Nanobody design against a four-helix bundle protein

The target is a four-helix bundle protein from the Bacteroidota/Chlorobiota group, possibly one domain of a larger protein. The site lies mainly along its C-terminal helix and a strand near its N terminus.

Target sequence: MEKNNLCERLLKFAVDVILYLRTIKNSIETIDMKRQLVKSSTSSGANYEESQGSPTKPDAKTKIGISLKEMRESNYFLRIFNKLELGDINKNESLVKESVELKLILASIINKL

Starting nanobody: QLQLVESGGGLVQPGGSLRLSCEASGFIDSIDFMGWYRQAPGKQRELVAFIFNDGGTEYADSVKGRFTISRDNAKNTVYLQMNSLRPEDTAIYYCAALEVSGNYYTRYWGKGTPVTVSS

In silico complex, binder last:
Amino acid sequence: MEKNNLCERLLKFAVDVILYLRTIKNSIETIDMKRQLVKSSTSSGANYEESQGSPTKPDAKTKIGISLKEMRESNYFLRIFNKLELGDINKNESLVKESVELKLILASIINKL
Amino acid sequence: QLQLVESGGGLVQPGGSLRLSCEASGFIDSIDFMGWYRQAPGKQRELVAFIFNDGGTEYADSVKGRFTISRDNAKNTVYLQMNSLRPEDTAIYYCAALEVSGNYYTRYWGKGTPVTVSS
Repeated sequence: MEKNNLCERLLKFAVDVILYLRTIKNSIETIDMKRQLVKSSTSSGANYEESQGSPTKPDAKTKIGISLKEMRESNYFLRIFNKLELGDINKNESLVKESVELKLILASIINKL
Repeated sequence: QLQLVESGGGLVQPGGSLRLSCEASGFIDSIDFMGWYRQAPGKQRELVAFIFNDGGTEYADSVKGRFTISRDNAKNTVYLQMNSLRPEDTAIYYCAALEVSGNYYTRYWGKGTPVTVSS
């Protein structure tokens, strides 16, 4: 039963997504989805980190809501890459599972606010 | 200390149903949500379903439409109704509870209840 730092976990997720995407060759079919996933995975962590310094509770809740929305989008694109069997499948499966976990944690935080 | 005790696992044929129960005891006032994970042999533990304190639910895509999570606050118990079971649902099912505090969270695990779906 160890306390877990969510800011650090979201940072690691974004880095791991980028490392996974490096295992997928660029093509007309993949380039836009890779770009969108980089944006959503990095924005999820960035918005959560920004919320920790928000001056008001409504501002923090808005940023955490964006973090959750971006994590849901990240999960969606990771599942597309999974169904297309693109890149390193072990990395993909780990990231799909991690994005589900992160969605759950972010939703729990929003429900407490 | 928070304790989670699962029950209701067993052997069932494909297409069958089971209902899992998870009873929470101890310092339960700090729990933000409860739910179920499962772990098949040789696989990583994965989320199945969660229910929040306000009654909201989340499901893994693989079980949507077949599994239903619910809770009985008077008994501090969460249930997983599993219908239309398939061989790929075979796993040890773990109850989990989550406590969130600021930028940190803590997860608690039960010991697990095995479910086997086989003809």

Numbering is sequential along each chain, with no antibody scheme. All structures and outcomes here are computed, and none has been checked at the bench. Each variant is built on the best design so far and compared with it.

1. Replacing binder arginine 107 with tyrosine, in CDR3, is predicted to be neutral and is not kept. Arginine forms a salt bridge with target Glu101 but sits near the like-charged target Arg9. Tyrosine hydrogen bonds to Glu101, so losing the attraction may be offset by losing the repulsion.

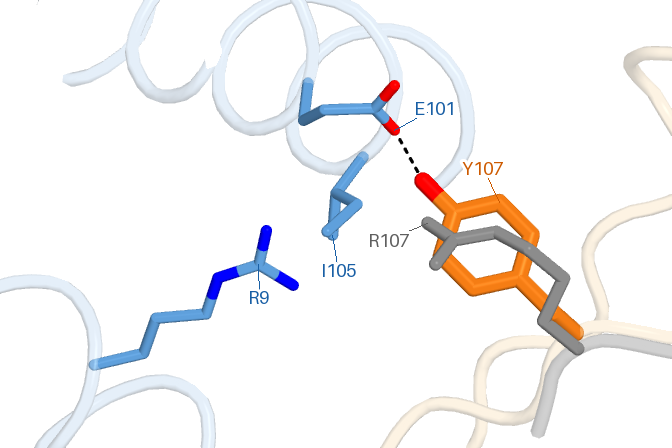
Arginine 107 (gray) to tyrosine (orange), with target Arg9, Glu101 and Ile105 in blue. The close-ups each come from a single predicted structure, whose polar contacts are dashed; some don't hold up in repeat predictions, and the text doesn't count them.

2. Changing CDR3 tyrosine 105 to arginine sharply decreases predicted affinity, so tyrosine stays. It pairs backbones with target Asn4, packs against target Asn4, Arg9 and Ile105, and hydrogen bonds to Arg9. The variant cannot be placed reliably, leaving repulsion from Arg9 only a plausible explanation.

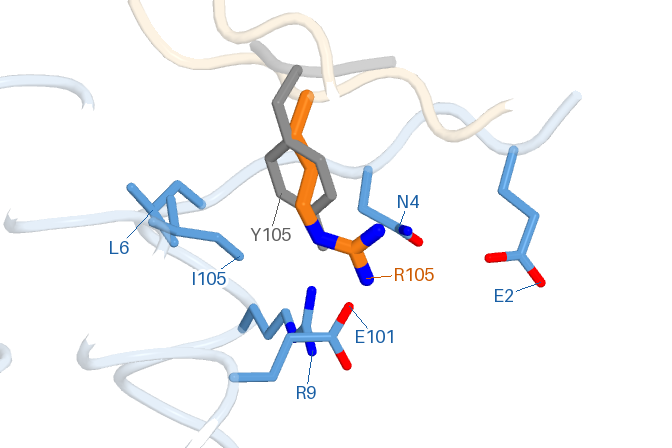
Tyrosine 105 to arginine, near target Asn4, Leu6, Arg9 and Ile105.

3. Asparagine 103 to tryptophan, also in CDR3, is predicted to be deleterious and is dropped. Asparagine hydrogen bonds to target Asn5 and the backbones of target Leu6 and Cys7. Tryptophan may be too bulky here, though its modelled placement is uncertain.

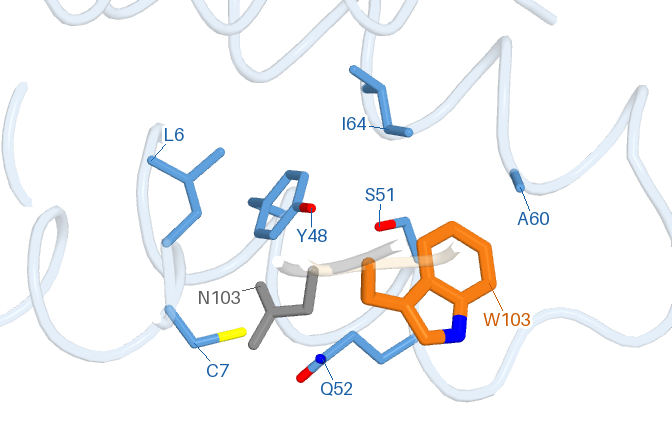
Asparagine 103 to tryptophan, near target Leu6, Cys7, Tyr48 and Gln52.

4. In CDR1, phenylalanine 33 to isoleucine leaves predicted affinity about level and is not adopted. Isoleucine keeps the contact with target Leu104 but loses target Ser108, while binder Tyr104 comes off target Asn4. An aromatic ring seems dispensable at position 33.

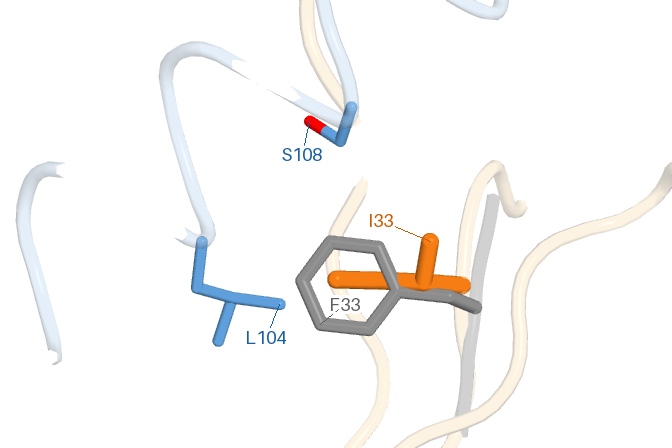
Phenylalanine 33 to isoleucine, with target Leu104 and Ser108.

5. Binder tyrosine 105 to valine is predicted to be beneficial and becomes the best design so far. Valine gives up target Arg9, keeps the backbone bond to target Asn4, and rests against target Leu6 and Ile105. Binder Phe33 and Leu98 also reach Ile105, and binder Gln44 bonds to target Ser94. A compact hydrophobic side chain may let the surfaces settle closer.

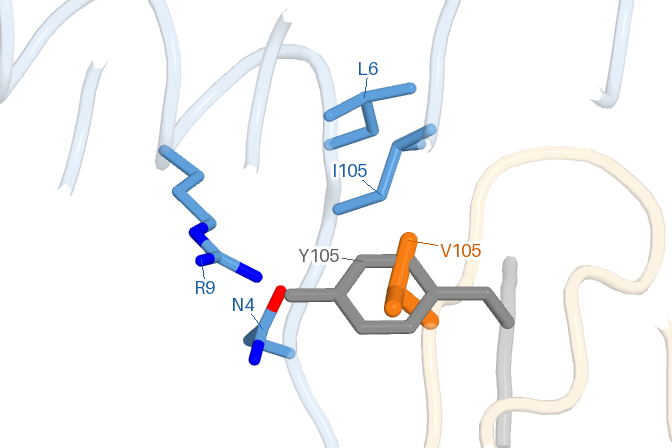
Tyrosine 105 to valine, with target Asn4, Leu6, Arg9 and Ile105.

6. Predicted affinity increases with binder phenylalanine 33 to leucine, which is carried forward. The ring touches target Leu104, Ile105 and Ser108, whereas leucine touches only Leu104. Binder Phe52 regains a contact with target Ala107 lost in the previous variant, so the benefit may lie in how neighbouring side chains fit.

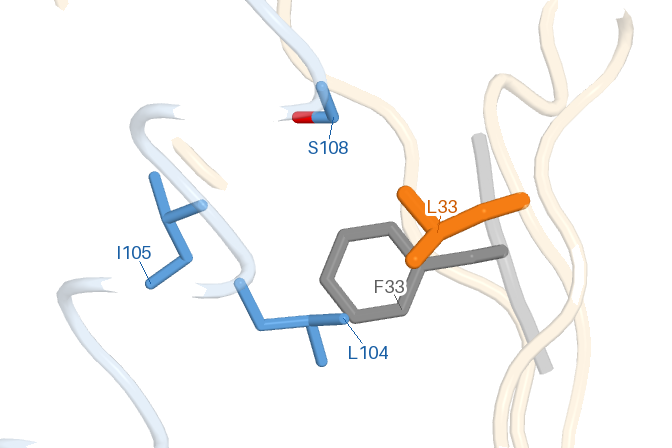
Phenylalanine 33 to leucine, with target Leu104, Ile105 and Ser108.

7. In CDR3, tyrosine 104 to arginine decreases predicted affinity and is discarded. Tyrosine lies across target Lys3, Asn4 and Asn5, while arginine only grazes Asn4. Losing this flat cover over the strand apparently outweighs new contacts from elsewhere in the loop to target Ile105 and Tyr48.

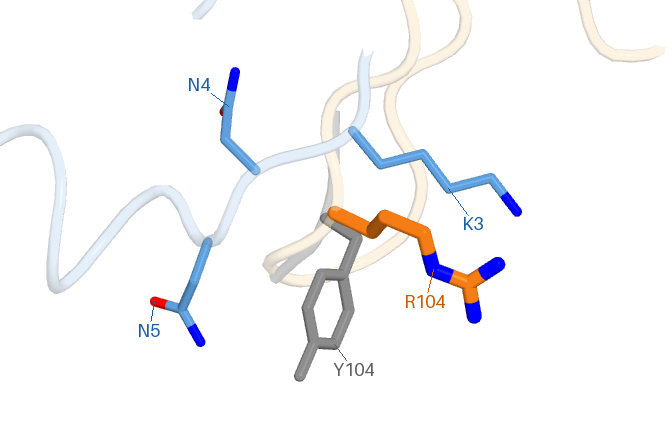
Tyrosine 104 to arginine, with target Lys3, Asn4 and Asn5.

8. Aspartate 32 to serine, in CDR1, is predicted to be neutral, so aspartate remains. Its salt bridge with target Lys112 gives way to a hydrogen bond with target Ser108. Nearby contacts are both gained and lost, and the exchange appears roughly even.

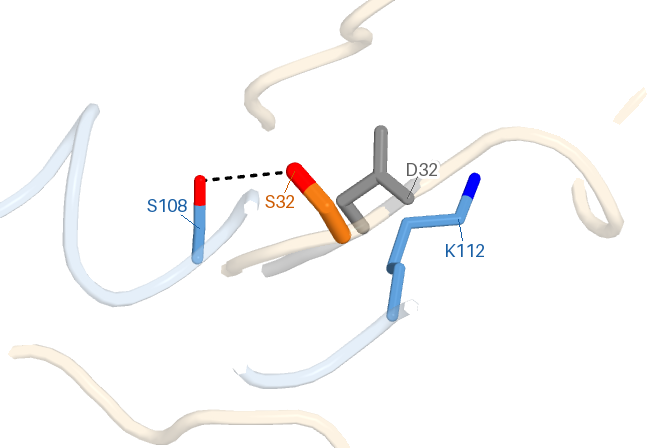
Aspartate 32 to serine, with target Ser108 and Lys112.

9. Binder asparagine 103 to phenylalanine is predicted to be deleterious and is set aside. Phenylalanine keeps the backbone bond to target Leu6 and reaches target Gln52, but loses the bonds to target Asn5 and Cys7. Binder Tyr37 also loses its bond to target Glu101, suggesting that bulk here disturbs the wider interface.

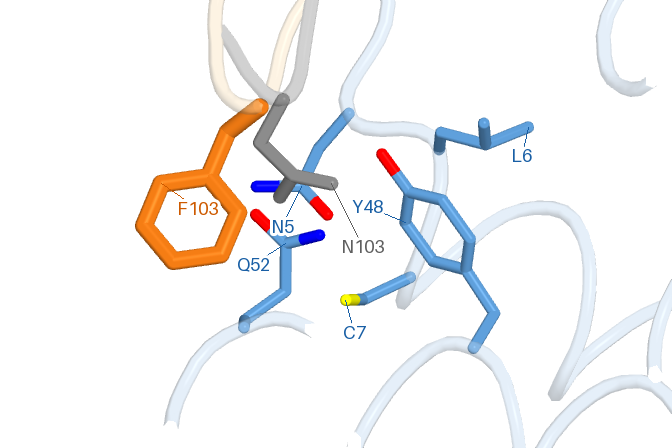
Asparagine 103 to phenylalanine, near target Asn5, Leu6, Cys7 and Gln52.

10. Changing binder tyrosine 104 to tryptophan increases predicted affinity, giving a new best design so far. Both rings lie on target Lys3, Asn4 and Asn5, but the larger indole probably covers them more fully. Binder Gln44 also gains contact with target Lys97.

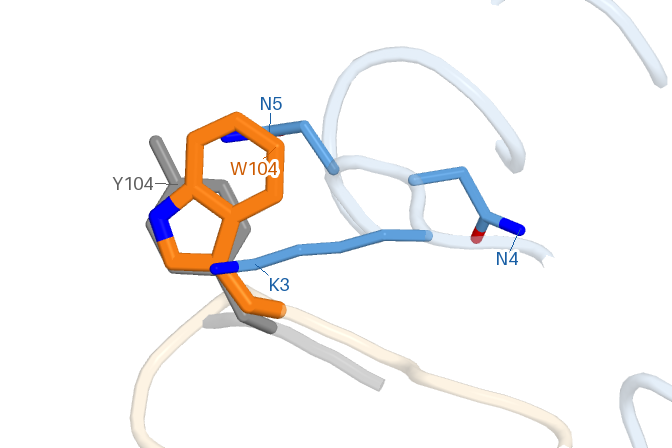
Tyrosine 104 to tryptophan, with target Lys3, Asn4 and Asn5.

11. Reverting binder valine 105 to tyrosine is predicted to be strongly deleterious, and valine stays. Tyrosine recovers its packing against target Asn4 and Arg9 and its hydrogen bond to Arg9. However, binder Asn103 loses a hydrogen bond to target Tyr48, and binder Arg107 a salt bridge with target Glu2. The ring may gain its contacts at the rest of the loop's expense.

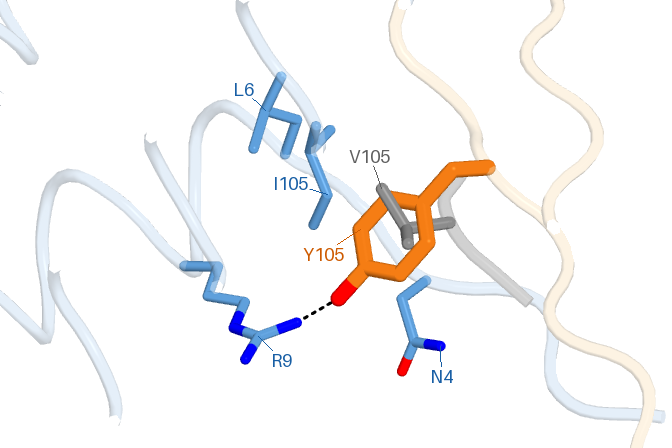
Valine 105 to tyrosine, with target Asn4, Leu6, Arg9 and Ile105.

12. With binder valine 105 to alanine, predicted affinity decreases steeply, and the replacement is rejected. Alanine keeps the same partners, target Asn4, Leu6 and Ile105, but a lone methyl group probably underfills the space. Framework contacts from Gln44 to target Lys97 and from Trp109 to target Glu2 also disappear.

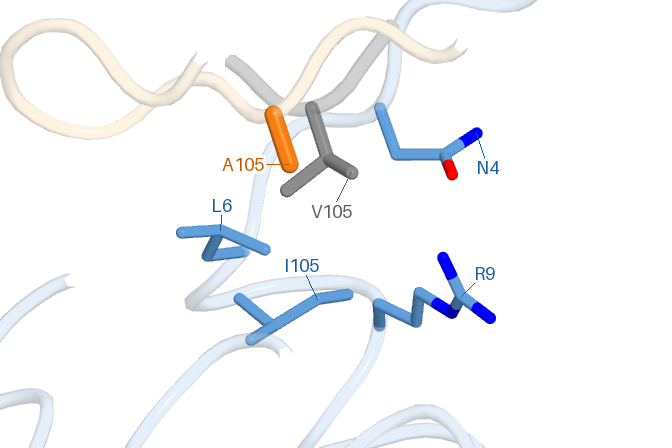
Valine 105 to alanine, with target Asn4, Leu6, Arg9 and Ile105.

13. In CDR2, phenylalanine 52 to tyrosine is predicted to be neutral and is not retained. Either ring sits against target Leu104, Ala107 and Ser108. The hydroxyl seems to add little, even with a new hydrogen bond from binder Asp54 to target Asn111.

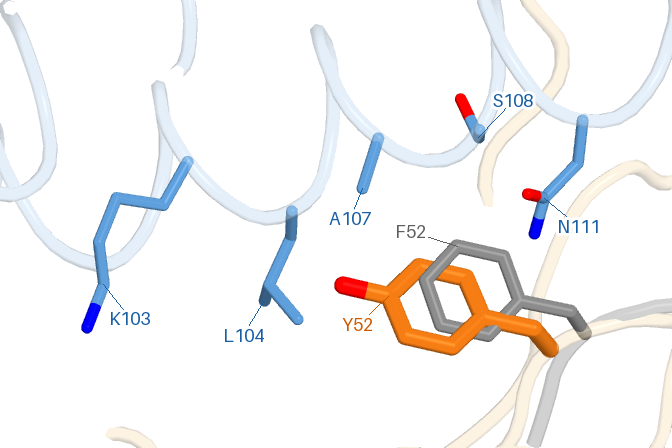
Phenylalanine 52 to tyrosine, near target Leu104, Ala107, Ser108 and Asn111.

14. Phenylalanine 50 to glutamate, in CDR2, causes a large decrease in predicted affinity and is dropped. The ring presses against target Leu104, whereas glutamate finds no stable partner, and binder Tyr37 loses its hold on target Glu101. A carboxylate is probably a poor match for this nonpolar patch.

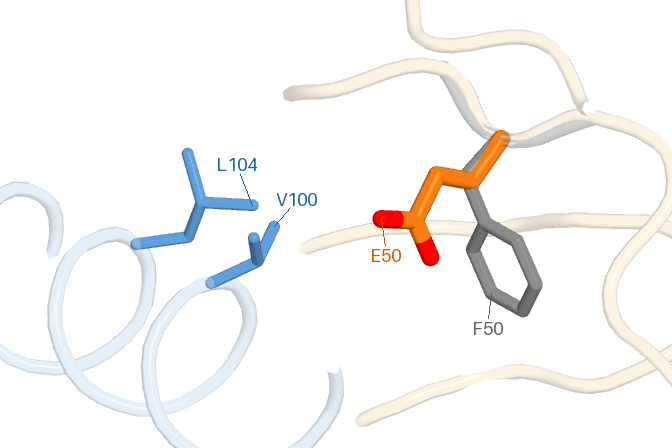
Phenylalanine 50 to glutamate, with the old binder overlaid on the new pose beside target Val100 and Leu104.

15. Binder asparagine 103 to glycine is predicted to be beneficial and is kept. The hydrogen bond to target Tyr48 goes, but the backbone bond to target Leu6 survives. Binder Val100 gains contact with target Ile105, while binder Gln44 loses target Lys97. Glycine's small size and flexibility may help the loop seat, consistent with both aromatic replacements faring worse.

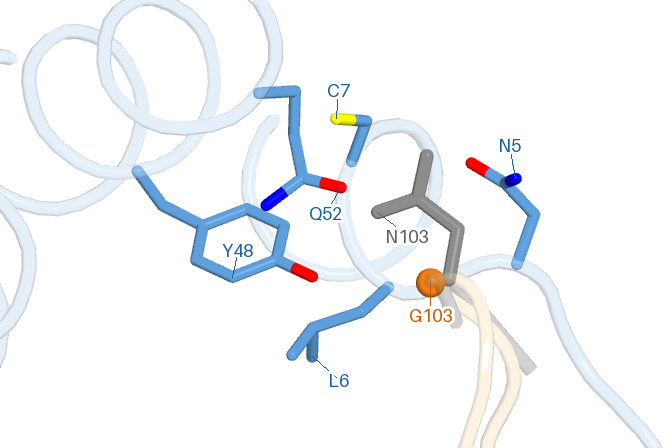
Asparagine 103 to glycine, near target Asn5, Leu6, Cys7 and Tyr48.

16. Aspartate 54 to asparagine, in CDR2, increases predicted affinity and is carried forward. The replacement removes a negative charge, but both side chains only brush target Asn111, so the contacts do not explain the gain.

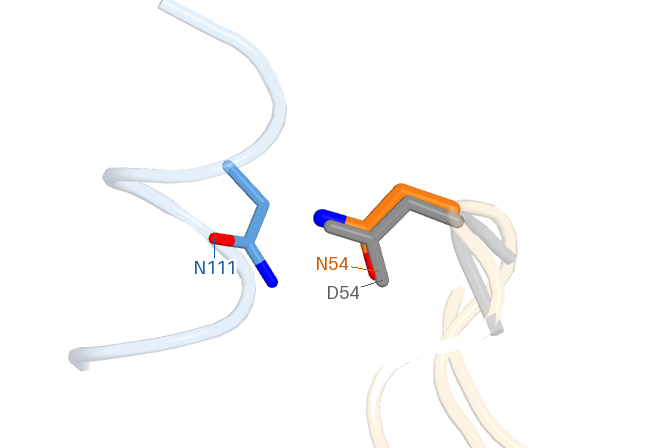
Aspartate 54 to asparagine, with target Asn111.

The best design overall combines Leu33, Asn54, Gly103, Trp104 and Val105. Its predicted affinity is far above that of the starting nanobody, and its interface is modelled with confidence.

Final sequence: QLQLVESGGGLVQPGGSLRLSCEASGFIDSIDLMGWYRQAPGKQRELVAFIFNNGGTEYADSVKGRFTISRDNAKNTVYLQMNSLRPEDTAIYYCAALEVSGGWVTRYWGKGTPVTVSS

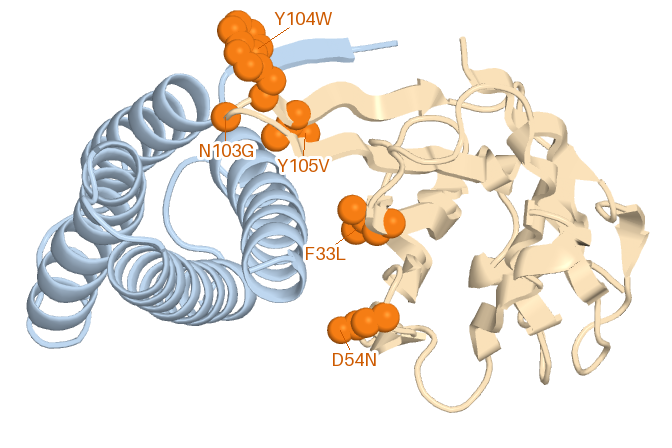
The final complex, with the target pale blue, the binder pale orange and side chains that differ from the start as orange spheres.

Along the target's N-terminal strand, the predictions favor backbone pairing, with binder Gly103, Val105 and Arg107 bonding to target Leu6, Asn4 and Glu2, respectively. Glycine is preferred at binder position 103, and a broad aromatic ring at 104 to cover target Lys3 to Asn5. Binder position 105 is especially sensitive: valine suits target Leu6 and Ile105 better than alanine, tyrosine or arginine does.

On the C-terminal helix, they favor hydrophobic binder side chains around target Leu104, supplied by Leu33, Leu47, Phe50 and Phe52. Polar contacts border this patch, from binder Tyr37 and Arg107 to target Glu101 and from binder Asp32 to target Lys112. Positions 32 and 107 each tolerate an uncharged hydrogen-bonding replacement, and asparagine is preferred to aspartate at 54. In the binder, the predictions argue against bulky rings at 103, arginine at 104, a much larger or smaller side chain than valine at 105, and a negative charge at 50.